# Antibody Fv designs against a Flavobacterium lipocalin-like domain-containing protein

The target was a lipocalin-like domain-containing protein from Flavobacterium.

Target sequence: MVLSLFTFANCKNNQDKILGGTWSIKEIRVNQKNFLPFLYVNTFGFHCEDKSAWFHASYFFESDKLANWEVVENNGIFDSIKIKSKIKIYNDSFKIKITKSTESEQLHLIMESKNVYISAYKIVDDY

Starting Fv, with the heavy (H:) and light (L:) chains each numbered sequentially: VH: EVQLVQSGAEVKKPGESLKISCKGSGYSLTSGPVSWVRQMPGKGLEWMGFIFPSSSKTNYAPSFQGQVTISADKSISTAYLQWSSLKASDTAMYYCARLSENELPGGYASWGQGTLVTVSS VL: DIQMTQSPSSLSASVGDRVTITCRASQSIDTMVAWYQQKPGKAPKLLIYAADDLESGVPSRFSGSGSGTDFTLTISSLQPEDFATYYCQQLYKLPFTFGQGTKVEIK

Predicted structure:
């Protein structure tokens, strides 16, 4: 019997695994204004394997399918994510909070920078 | 700070083609759309459409769809507005403009100086 | 398409007067209105964005207000350099339509 090793080498740690996938945006504020109506598609994603990220276009900016992300550890706590993107509102460091919804068991992500607030639920895992 | 420099004034006859340009300086044109605005003599401002230079994806106001072509060359930070066959009613000032990059959601903070197009027999 | 209707179409006022220009959208546009000043032979200049946010470098006598369908640009004390045509624009839904303009003349 030949066993194919399916590895999760693209997800180096548990935080990367938790963040990896496709997130559905429930709320996005930019400079305290509701920004959700301006997005063509209300999702974004993180890939574990190459640490890339993708963000859809809005009326104000082009999509970025080649952004990068990194979870930042502070004193043993992974409480922020640094995103490098050509899209200015995403090109920042975000405080993050991840919880599991008691109603749907979906992962809920809050991402917050100086100018941007995002509330999103994971809809697709990235293995 | 983005500065937009447009090509010079044009005097044309009906039926001729024309391509006018809008060159960005300072920061790249790749982060947001370049828009075109028409102002007919003595009239108000009309939003014509925009292009995302990186993908060349366009959006046109309905009255301009099929009447003009908006294009871009990101390698030289330049957007274009072109007509295959000019009409006298195309006589207008044409502005390029960009939305604010620093204050989203914003307004059109950067404008070219305008290109006057005159189409007459 | 969202129609933007400005009023008045023109007005005359004296230096020092308070000037109010209104813009009405054909549907709710939240706060997604910009206001522009245009002087003869010049490109438009952004004054106000997001209904009430003042653009950098714009004098504080300019202010904006409104939400939903009714929006106002106010010049608290008209100056000689404020002679111009003013436009509102919605940036809520493509195409980003302008109002027809309001010409402000100084008596």
């Amino acid at each position: 019997m030949v066993l194919s090793l399916f590895t999760f080498a693209n997800c180096k740690n548990n935080q990367d695994k938790i963040l990896g996938g496709t997130w559905s945006i429930k709320e996005i504020r930019v400079n305290q204004k509701n920004f959700l109506p301006f997005l063509y598609v209300n999702t974004f994603g993180f890939h574990c394997e190459d640490k890339s990220a993708w963000f859809h276009a809005s009326y104000f900016f082009e999509s970025d399918k080649l952004a990068n992300w990194e979870v930042v550890e502070n004193n043993g706590i992974f409480d922020s994510i640094k995103i490098k993107s050509k899209i200015k509102i995403y090109n920042d460091s975000f405080k993050i909070k991840i919880t599991k919804s008691t109603e749907s068991e979906q992962l809920h992500l809050i991402m917050e920078s100086k100018n941007v607030y995002i509330s999103a639920y994971k809809i697709v895992d990235d293995y | 700070e983005v500065q937009l420099v447009q090509s010079g004034a044009e005097v044309k006859k009906p039926g001729e083609s024309l391509k006018i340009s809008c060159k960005g300086s300072g920061y790249s044109l790749t982060s947001g759309p370049v828009s075109w605005v028409r102002q007919m003599p003595g009239k108000g401002l009309e939003w014509m459409g925009f292009i995302f230079p990186s993908s060349s994806k366009t959006n046109y106001a309905p009255s301009f769809q099929g009447q003009v072509t908006i294009s871009a060359d990101k390698s030289i930070s330049t957007a274009y507005l072109q007509w295959s066959s000019l009409k006298a009613s195309d006589t207008a000032m044409y502005y390029c403009a960009r939305l604010s990059e620093n204050e989203l959601p914003g307004g059109y903070a950067s404008w070219g100086q305008g290109t006057l197009v005159t189409v007459s027999s | 398409d969202i129609q933007m209707t400005q009023s008045p179409s023109s007005l005359s006022a004296s230096v020092g007067d308070r000037v109010t220009i209104t813009c009405r959208a054909s549907q709710s546009i939240d706060t997604m209105v910009a206001w522009y000043q245009q002087k003869p032979g010049k490109a438009p200049k952004l004054l106000i964005y997001a209904a009430d946010d003042l653009e950098s470098g714009v004098p504080s006598r300019f202010s904006g207000s409104g939400s939903g369908t009714d929006f106002t640009l106010t010049i608290s004390s008209l100056q000689p350099e404020d002679f111009a045509t003013y436009y509102c624009q919605q940036l809520y839904k493509l195409p980003f339509t302008f109002g027809q303009g309001t010409k402000v003349e100084i008596k």

All structures and binding outcomes described here were computed, not measured.

## Design 1

Leucine in place of H:Gly32 came out behind the starting design in the prediction and was dropped. The CDR-H1 glycine grazed target Phe60 and Phe61, whereas leucine grazed only Phe60, apparently adding bulk without useful packing.

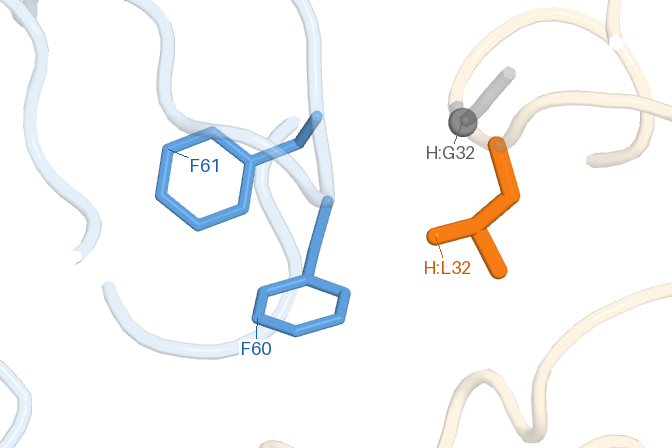
Leucine (orange) in place of H:Gly32 (gray), with target Phe60 and Phe61 (blue). Only one of the repeated predictions is pictured each time, with dashes for its possible hydrogen bonds; the description keeps to bonds found in a majority of the models.

## Design 2

Valine in place of L:Leu94 came out level with the starting design and was not kept. Both side chains rested against target Tyr59, suggesting that a shorter aliphatic group sufficed at this CDR-L3 position.

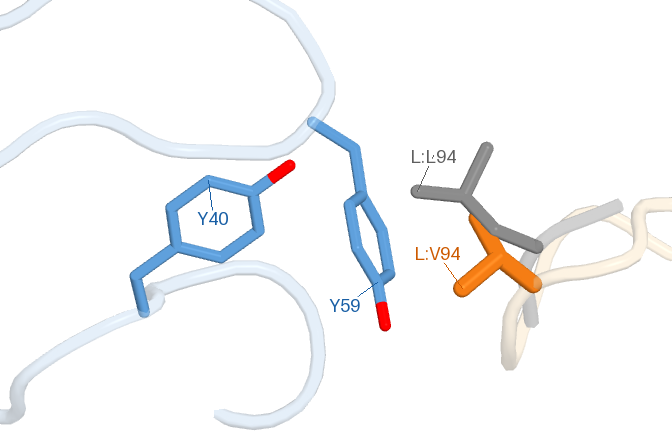
Valine in place of L:Leu94, with target Tyr40 and Tyr59.

## Design 3

Asparagine in place of H:Glu101, isoleucine in place of H:Leu104 and proline in place of L:Tyr92 left the prediction essentially unchanged, and none was retained. Asparagine lost the salt bridge to target Lys88, and proline only brushed target Pro37, where tyrosine had packed. Isoleucine added nonpolar contacts with target Val30 and Phe35, possibly offsetting those losses.

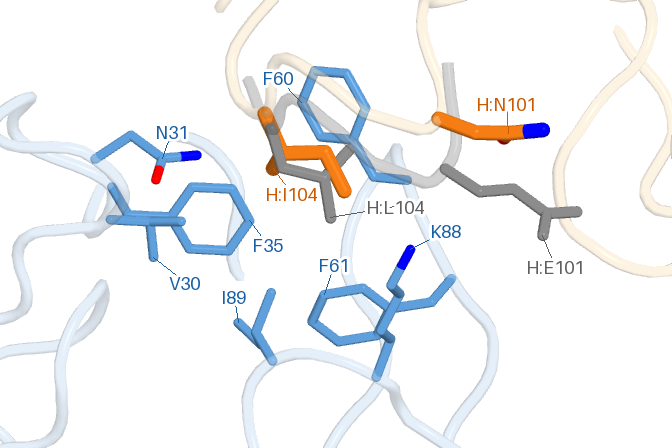
Isoleucine in place of H:Leu104 and asparagine in place of H:Glu101, with target Val30, Phe35 and Lys88.

## Design 4

With tyrosine in place of H:Pro105, the design fell behind the start and was discarded. The CDR-H3 proline had nestled against target Lys33, Phe35, Phe38 and Phe60. Tyrosine met Phe60 and Phe61, while neighboring H:Leu104 lost its backbone hydrogen bond to target Asn31. The larger ring probably shifted the loop.

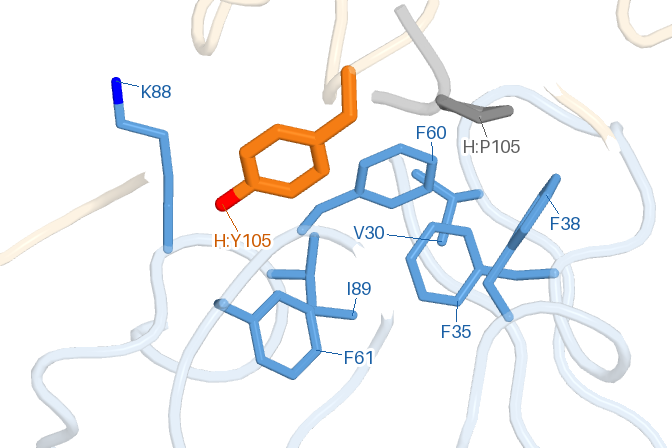
Tyrosine in place of H:Pro105, with target Phe35, Phe38, Phe60 and Phe61.

## Design 5

Isoleucine in place of H:Glu103 came out far ahead in the prediction, giving a new best design so far. Glutamate had only skimmed target Asn31, whereas isoleucine packed against target Val30, Lys88, Ile89 and Asn115. The H:Glu101 backbone also gained a hydrogen bond to Lys88, although H:Leu104 lost its bond to Asn31. Valine, isoleucine and the lysine's hydrocarbon stem offered a nonpolar surface that likely suited isoleucine better than a carboxylate.

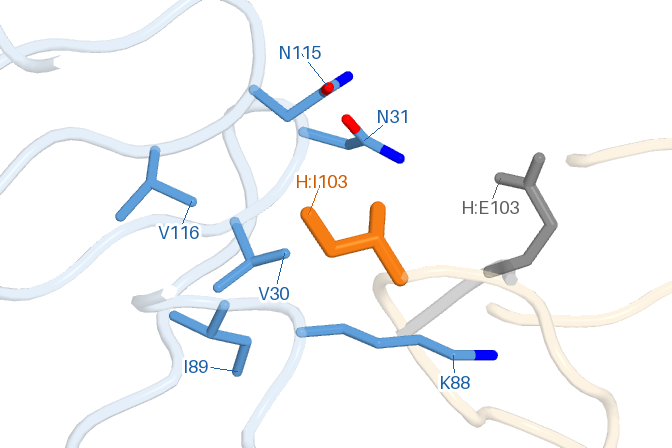
Isoleucine in place of H:Glu103, with target Val30, Lys88, Ile89 and Asn115.

## Design 6

Isoleucine in place of H:Phe50 and glutamine in place of H:Leu104 came out far behind design 5 and were rejected. Position H:50 lost a faint contact with target Tyr59. Leucine had by now packed against target Val30, Lys33 and Phe35, but polar glutamine only grazed that region. This lost packing was a plausible cause, though neither mutation was tested alone.

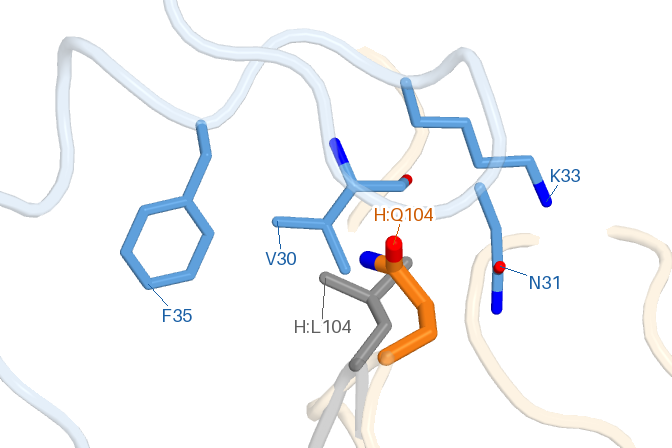
Glutamine in place of H:Leu104, with target Val30, Asn31, Lys33 and Phe35.

## Design 7

Threonine in place of H:Ile103 put the design far behind design 5, so isoleucine stayed. Threonine held no lasting target contact, and H:Glu101 lost its salt bridge and backbone hydrogen bond to target Lys88. Both residues are beta-branched, so isoleucine's greater size and hydrophobicity probably mattered more than branching.

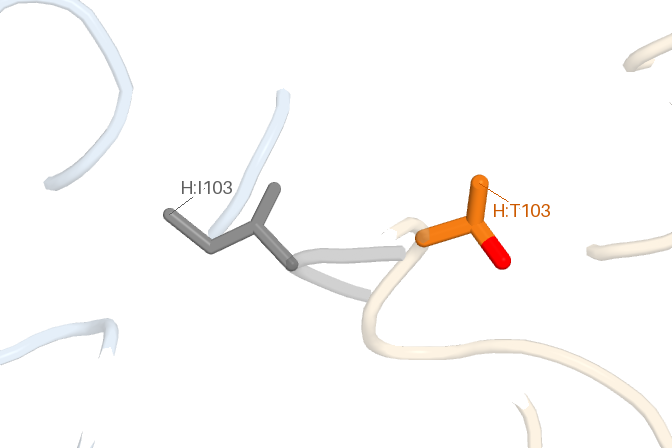
Threonine in place of H:Ile103, with the previous binder superimposed on the new pose and no target residue near enough to draw.

## Design 8

Asparagine in place of H:Ser54 came out about even with design 5 and was not adopted. The CDR-H2 serine's hydrogen bond to target Glu62 gave way to a marginal contact, suggesting that this bond contributed little.

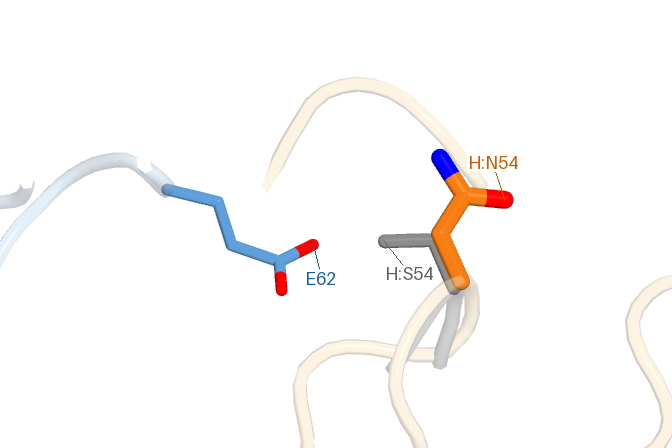
Asparagine in place of H:Ser54, with target Glu62.

## Design 9

Isoleucine in place of H:Phe52, aspartate in place of H:Glu101 and asparagine in place of H:Pro105 finished far behind design 5 and were abandoned. Previously, phenylalanine had lain against target Phe60, Phe61 and Glu62, glutamate had paired with target Lys88, and proline had packed against Phe60. The variant could not be placed reliably on the target, so its contacts could not explain the result.

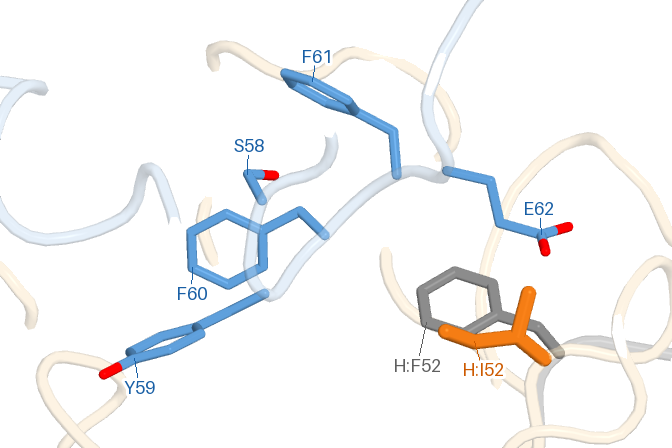
Isoleucine in place of H:Phe52, overlaid on the earlier pose, with target Tyr59, Phe60, Phe61 and Glu62.

## Design 10

The prediction put lysine in place of H:Ser55, combined with tryptophan in place of L:Asp53, far behind design 5, and neither was kept. Serine had hydrogen-bonded to target Glu62, and aspartate had formed a salt bridge with target Lys33. Bulkier residues may have disrupted these polar pairings, but no dependable pose emerged to show it.

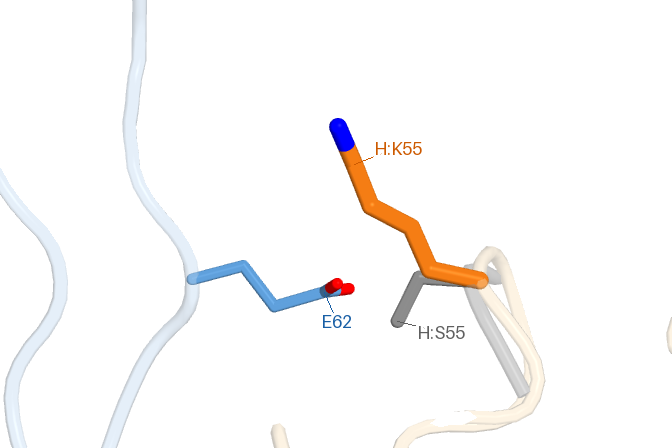
Lysine in place of H:Ser55, overlaid on the earlier pose, with target Glu62.

## Design 11

With histidine in place of H:Pro33 and valine in place of H:Leu99, the design came out ahead of design 5 and became the best design so far. Proline had only brushed target Phe60, whereas histidine packed against it and hydrogen-bonded to the backbone of target Tyr59, which a proline side chain cannot do. Valine preserved leucine's contact with Phe60, and L:Leu91 gained one. The contacts pointed toward histidine, but its contribution was not isolated.

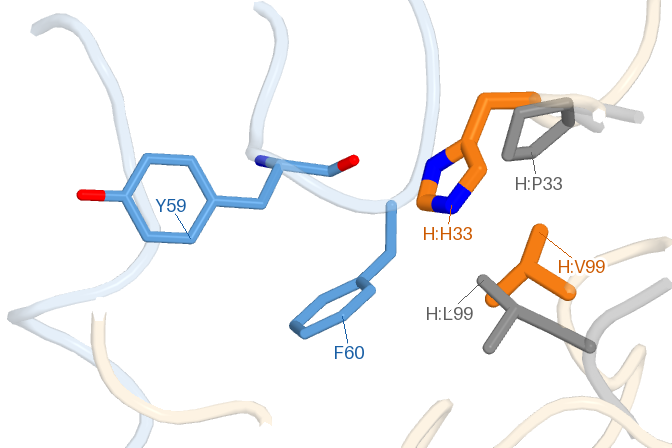
Histidine in place of H:Pro33 and valine in place of H:Leu99, with target Tyr59 and Phe60.

## Design 12

Tyrosine in place of L:Met32 and valine in place of L:Leu91 came out behind design 11 and were set aside. Tyrosine kept contact with target Phe38 and hydrogen-bonded to the backbone of target Asn34, but neither new residue packed against target Phe60 as its predecessor had. H:Ile103 also lost its packing with target Val30 and Lys88. These losses apparently outweighed the gains.

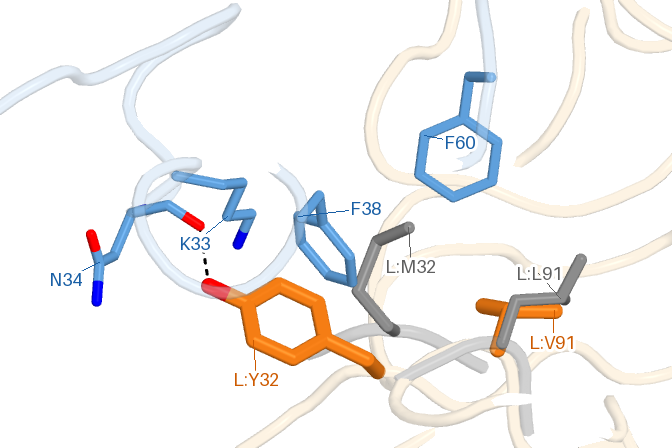
Tyrosine in place of L:Met32 and valine in place of L:Leu91, with target Asn34, Phe38 and Phe60.

## Design 13

Asparagine in place of H:Ile103 and valine in place of H:Pro105 fell far behind design 11 and were discarded. Asparagine made no stable target contact, echoing threonine in design 7. Valine met target Val30 instead of Phe35 and Phe60, and H:Leu104 came away from target Lys33 and Phe35. Either mutation could have unseated CDR-H3.

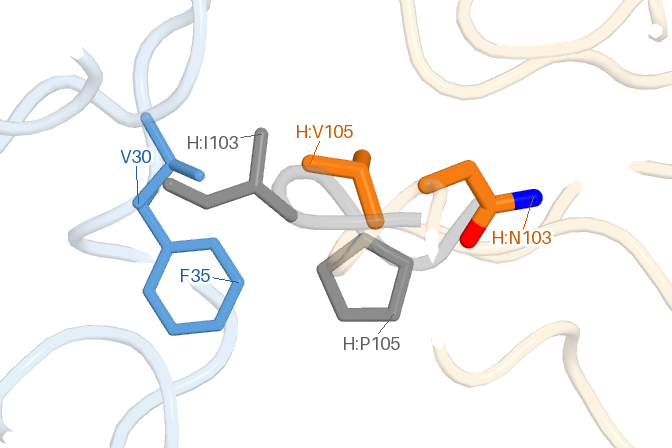
Asparagine in place of H:Ile103 and valine in place of H:Pro105, with target Val30 and Phe35 and the previous binder superimposed on the new pose.

## Design 14

Leucine in place of H:Gly32, isoleucine in place of H:Ser54 and tyrosine in place of H:Leu104 came out ahead of design 11 in the prediction, and all were carried forward. Tyrosine retained the packing against target Val30, Lys33 and Phe35 and added a hydrogen bond to the backbone of target Asn34. Isoleucine lay against target Glu62 and hydrogen-bonded to it through the main chain. H:Leu32 only grazed target Phe60 and Phe61, although adjacent H:His33 gained a backbone-to-backbone bond with Phe60. Since that leucine alone had fallen behind in design 1, it was either offset here or better suited to its new surroundings.

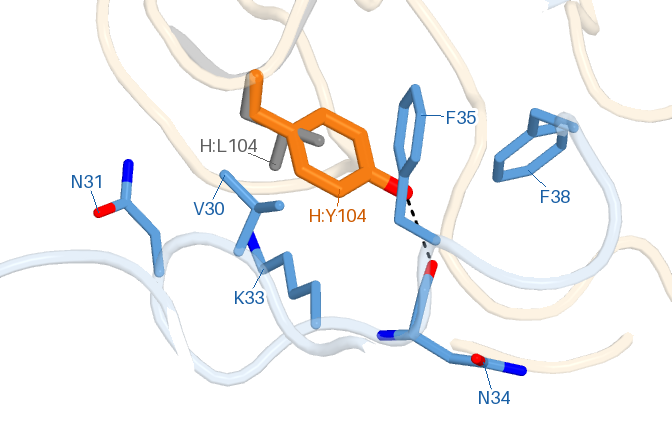
Tyrosine in place of H:Leu104, with target Val30, Lys33, Asn34 and Phe35.

## Design 15

Glutamate in place of H:Ile103 and aspartate in place of H:Tyr104 left the design far behind design 14 and were rejected. Glutamate merely skimmed target Val30, Lys88 and Ile89. Aspartate touched and hydrogen-bonded to target Asn31 but gave up tyrosine's contacts. Carboxylates are costly to bury and probably suited this largely nonpolar surface poorly.

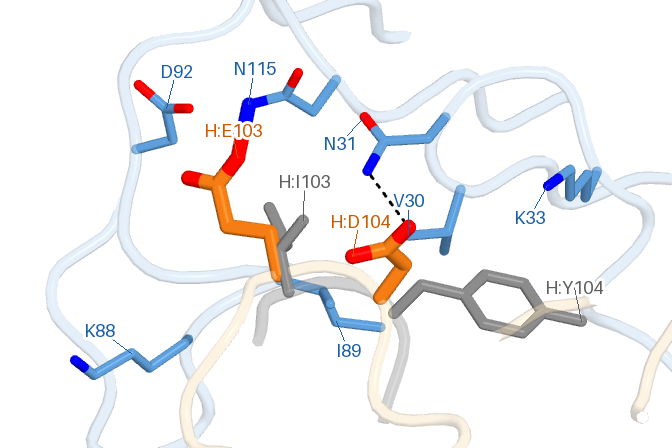
Glutamate in place of H:Ile103 and aspartate in place of H:Tyr104, with target Val30, Asn31, Lys88 and Ile89.

## Design 16

Arginine in place of H:Ile54 and isoleucine in place of L:Phe96 came out far behind design 14 and were not kept. Arginine added a salt bridge to target Glu62 and a hydrogen bond to the backbone of target Ser63, but approached positively charged target Lys86. Isoleucine lost phenylalanine's packing against target Tyr59 and Phe60. Repulsion, lost aromatic contact or both may have outweighed the new bonds.

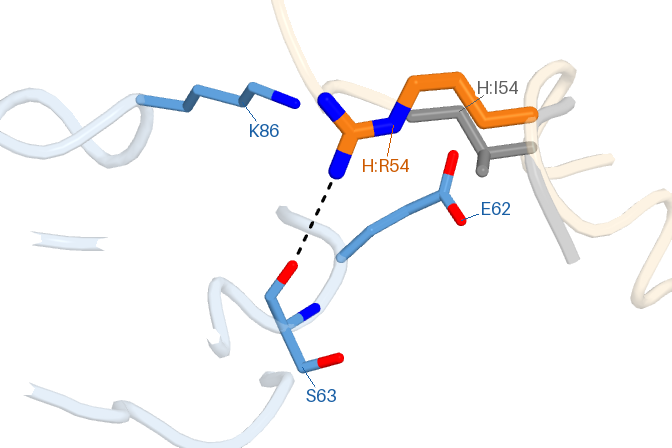
Arginine in place of H:Ile54, with target Glu62, Ser63 and Lys86.

## Final design and predicted preferences

Design 14 was the best overall, coming out far ahead of the start with a confidently predicted interface. It differed from the start by carrying H:Leu32, H:His33, H:Ile54, H:Val99, H:Ile103 and H:Tyr104.

Final sequence: VH: EVQLVQSGAEVKKPGESLKISCKGSGYSLTSLHVSWVRQMPGKGLEWMGFIFPISSKTNYAPSFQGQVTISADKSISTAYLQWSSLKASDTAMYYCARVSENIYPGGYASWGQGTLVTVSS VL: DIQMTQSPSSLSASVGDRVTITCRASQSIDTMVAWYQQKPGKAPKLLIYAADDLESGVPSRFSGSGSGTDFTLTISSLQPEDFATYYCQQLYKLPFTFGQGTKVEIK

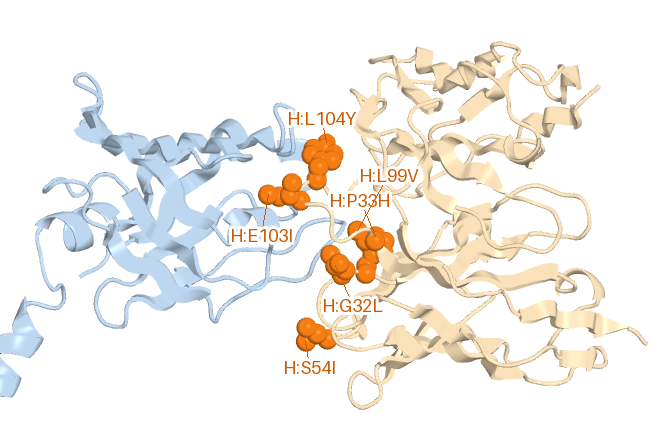
The final complex, with the target pale blue, the binder pale orange and side chains that differ from the start as orange spheres.

The predictions most clearly favored hydrophobic isoleucine at H:103, against target Val30, Lys88, Ile89 and Asn115. Beside it, they favored a large, mostly nonpolar residue such as tyrosine at H:104, over target Val30, Lys33 and Phe35, and compact proline at H:105.

Around target Tyr59 and Phe60, the favored designs placed rings and nonpolar side chains: H:His33, H:Phe52, H:Val99, L:Met32, L:Leu91, L:Leu94 and L:Phe96. They also kept hydrogen bonds from H:Ser55 to target Glu62 and salt bridges from L:Asp52 and L:Asp53 to target Lys33, though these were never tested singly.

The predictions disfavored polar or acidic residues at H:103 and tyrosine at H:105. On evidence from combined mutations only, they also disfavored glutamine or aspartate at H:104, and new polar bonds gained while packing around target Phe60 was lost.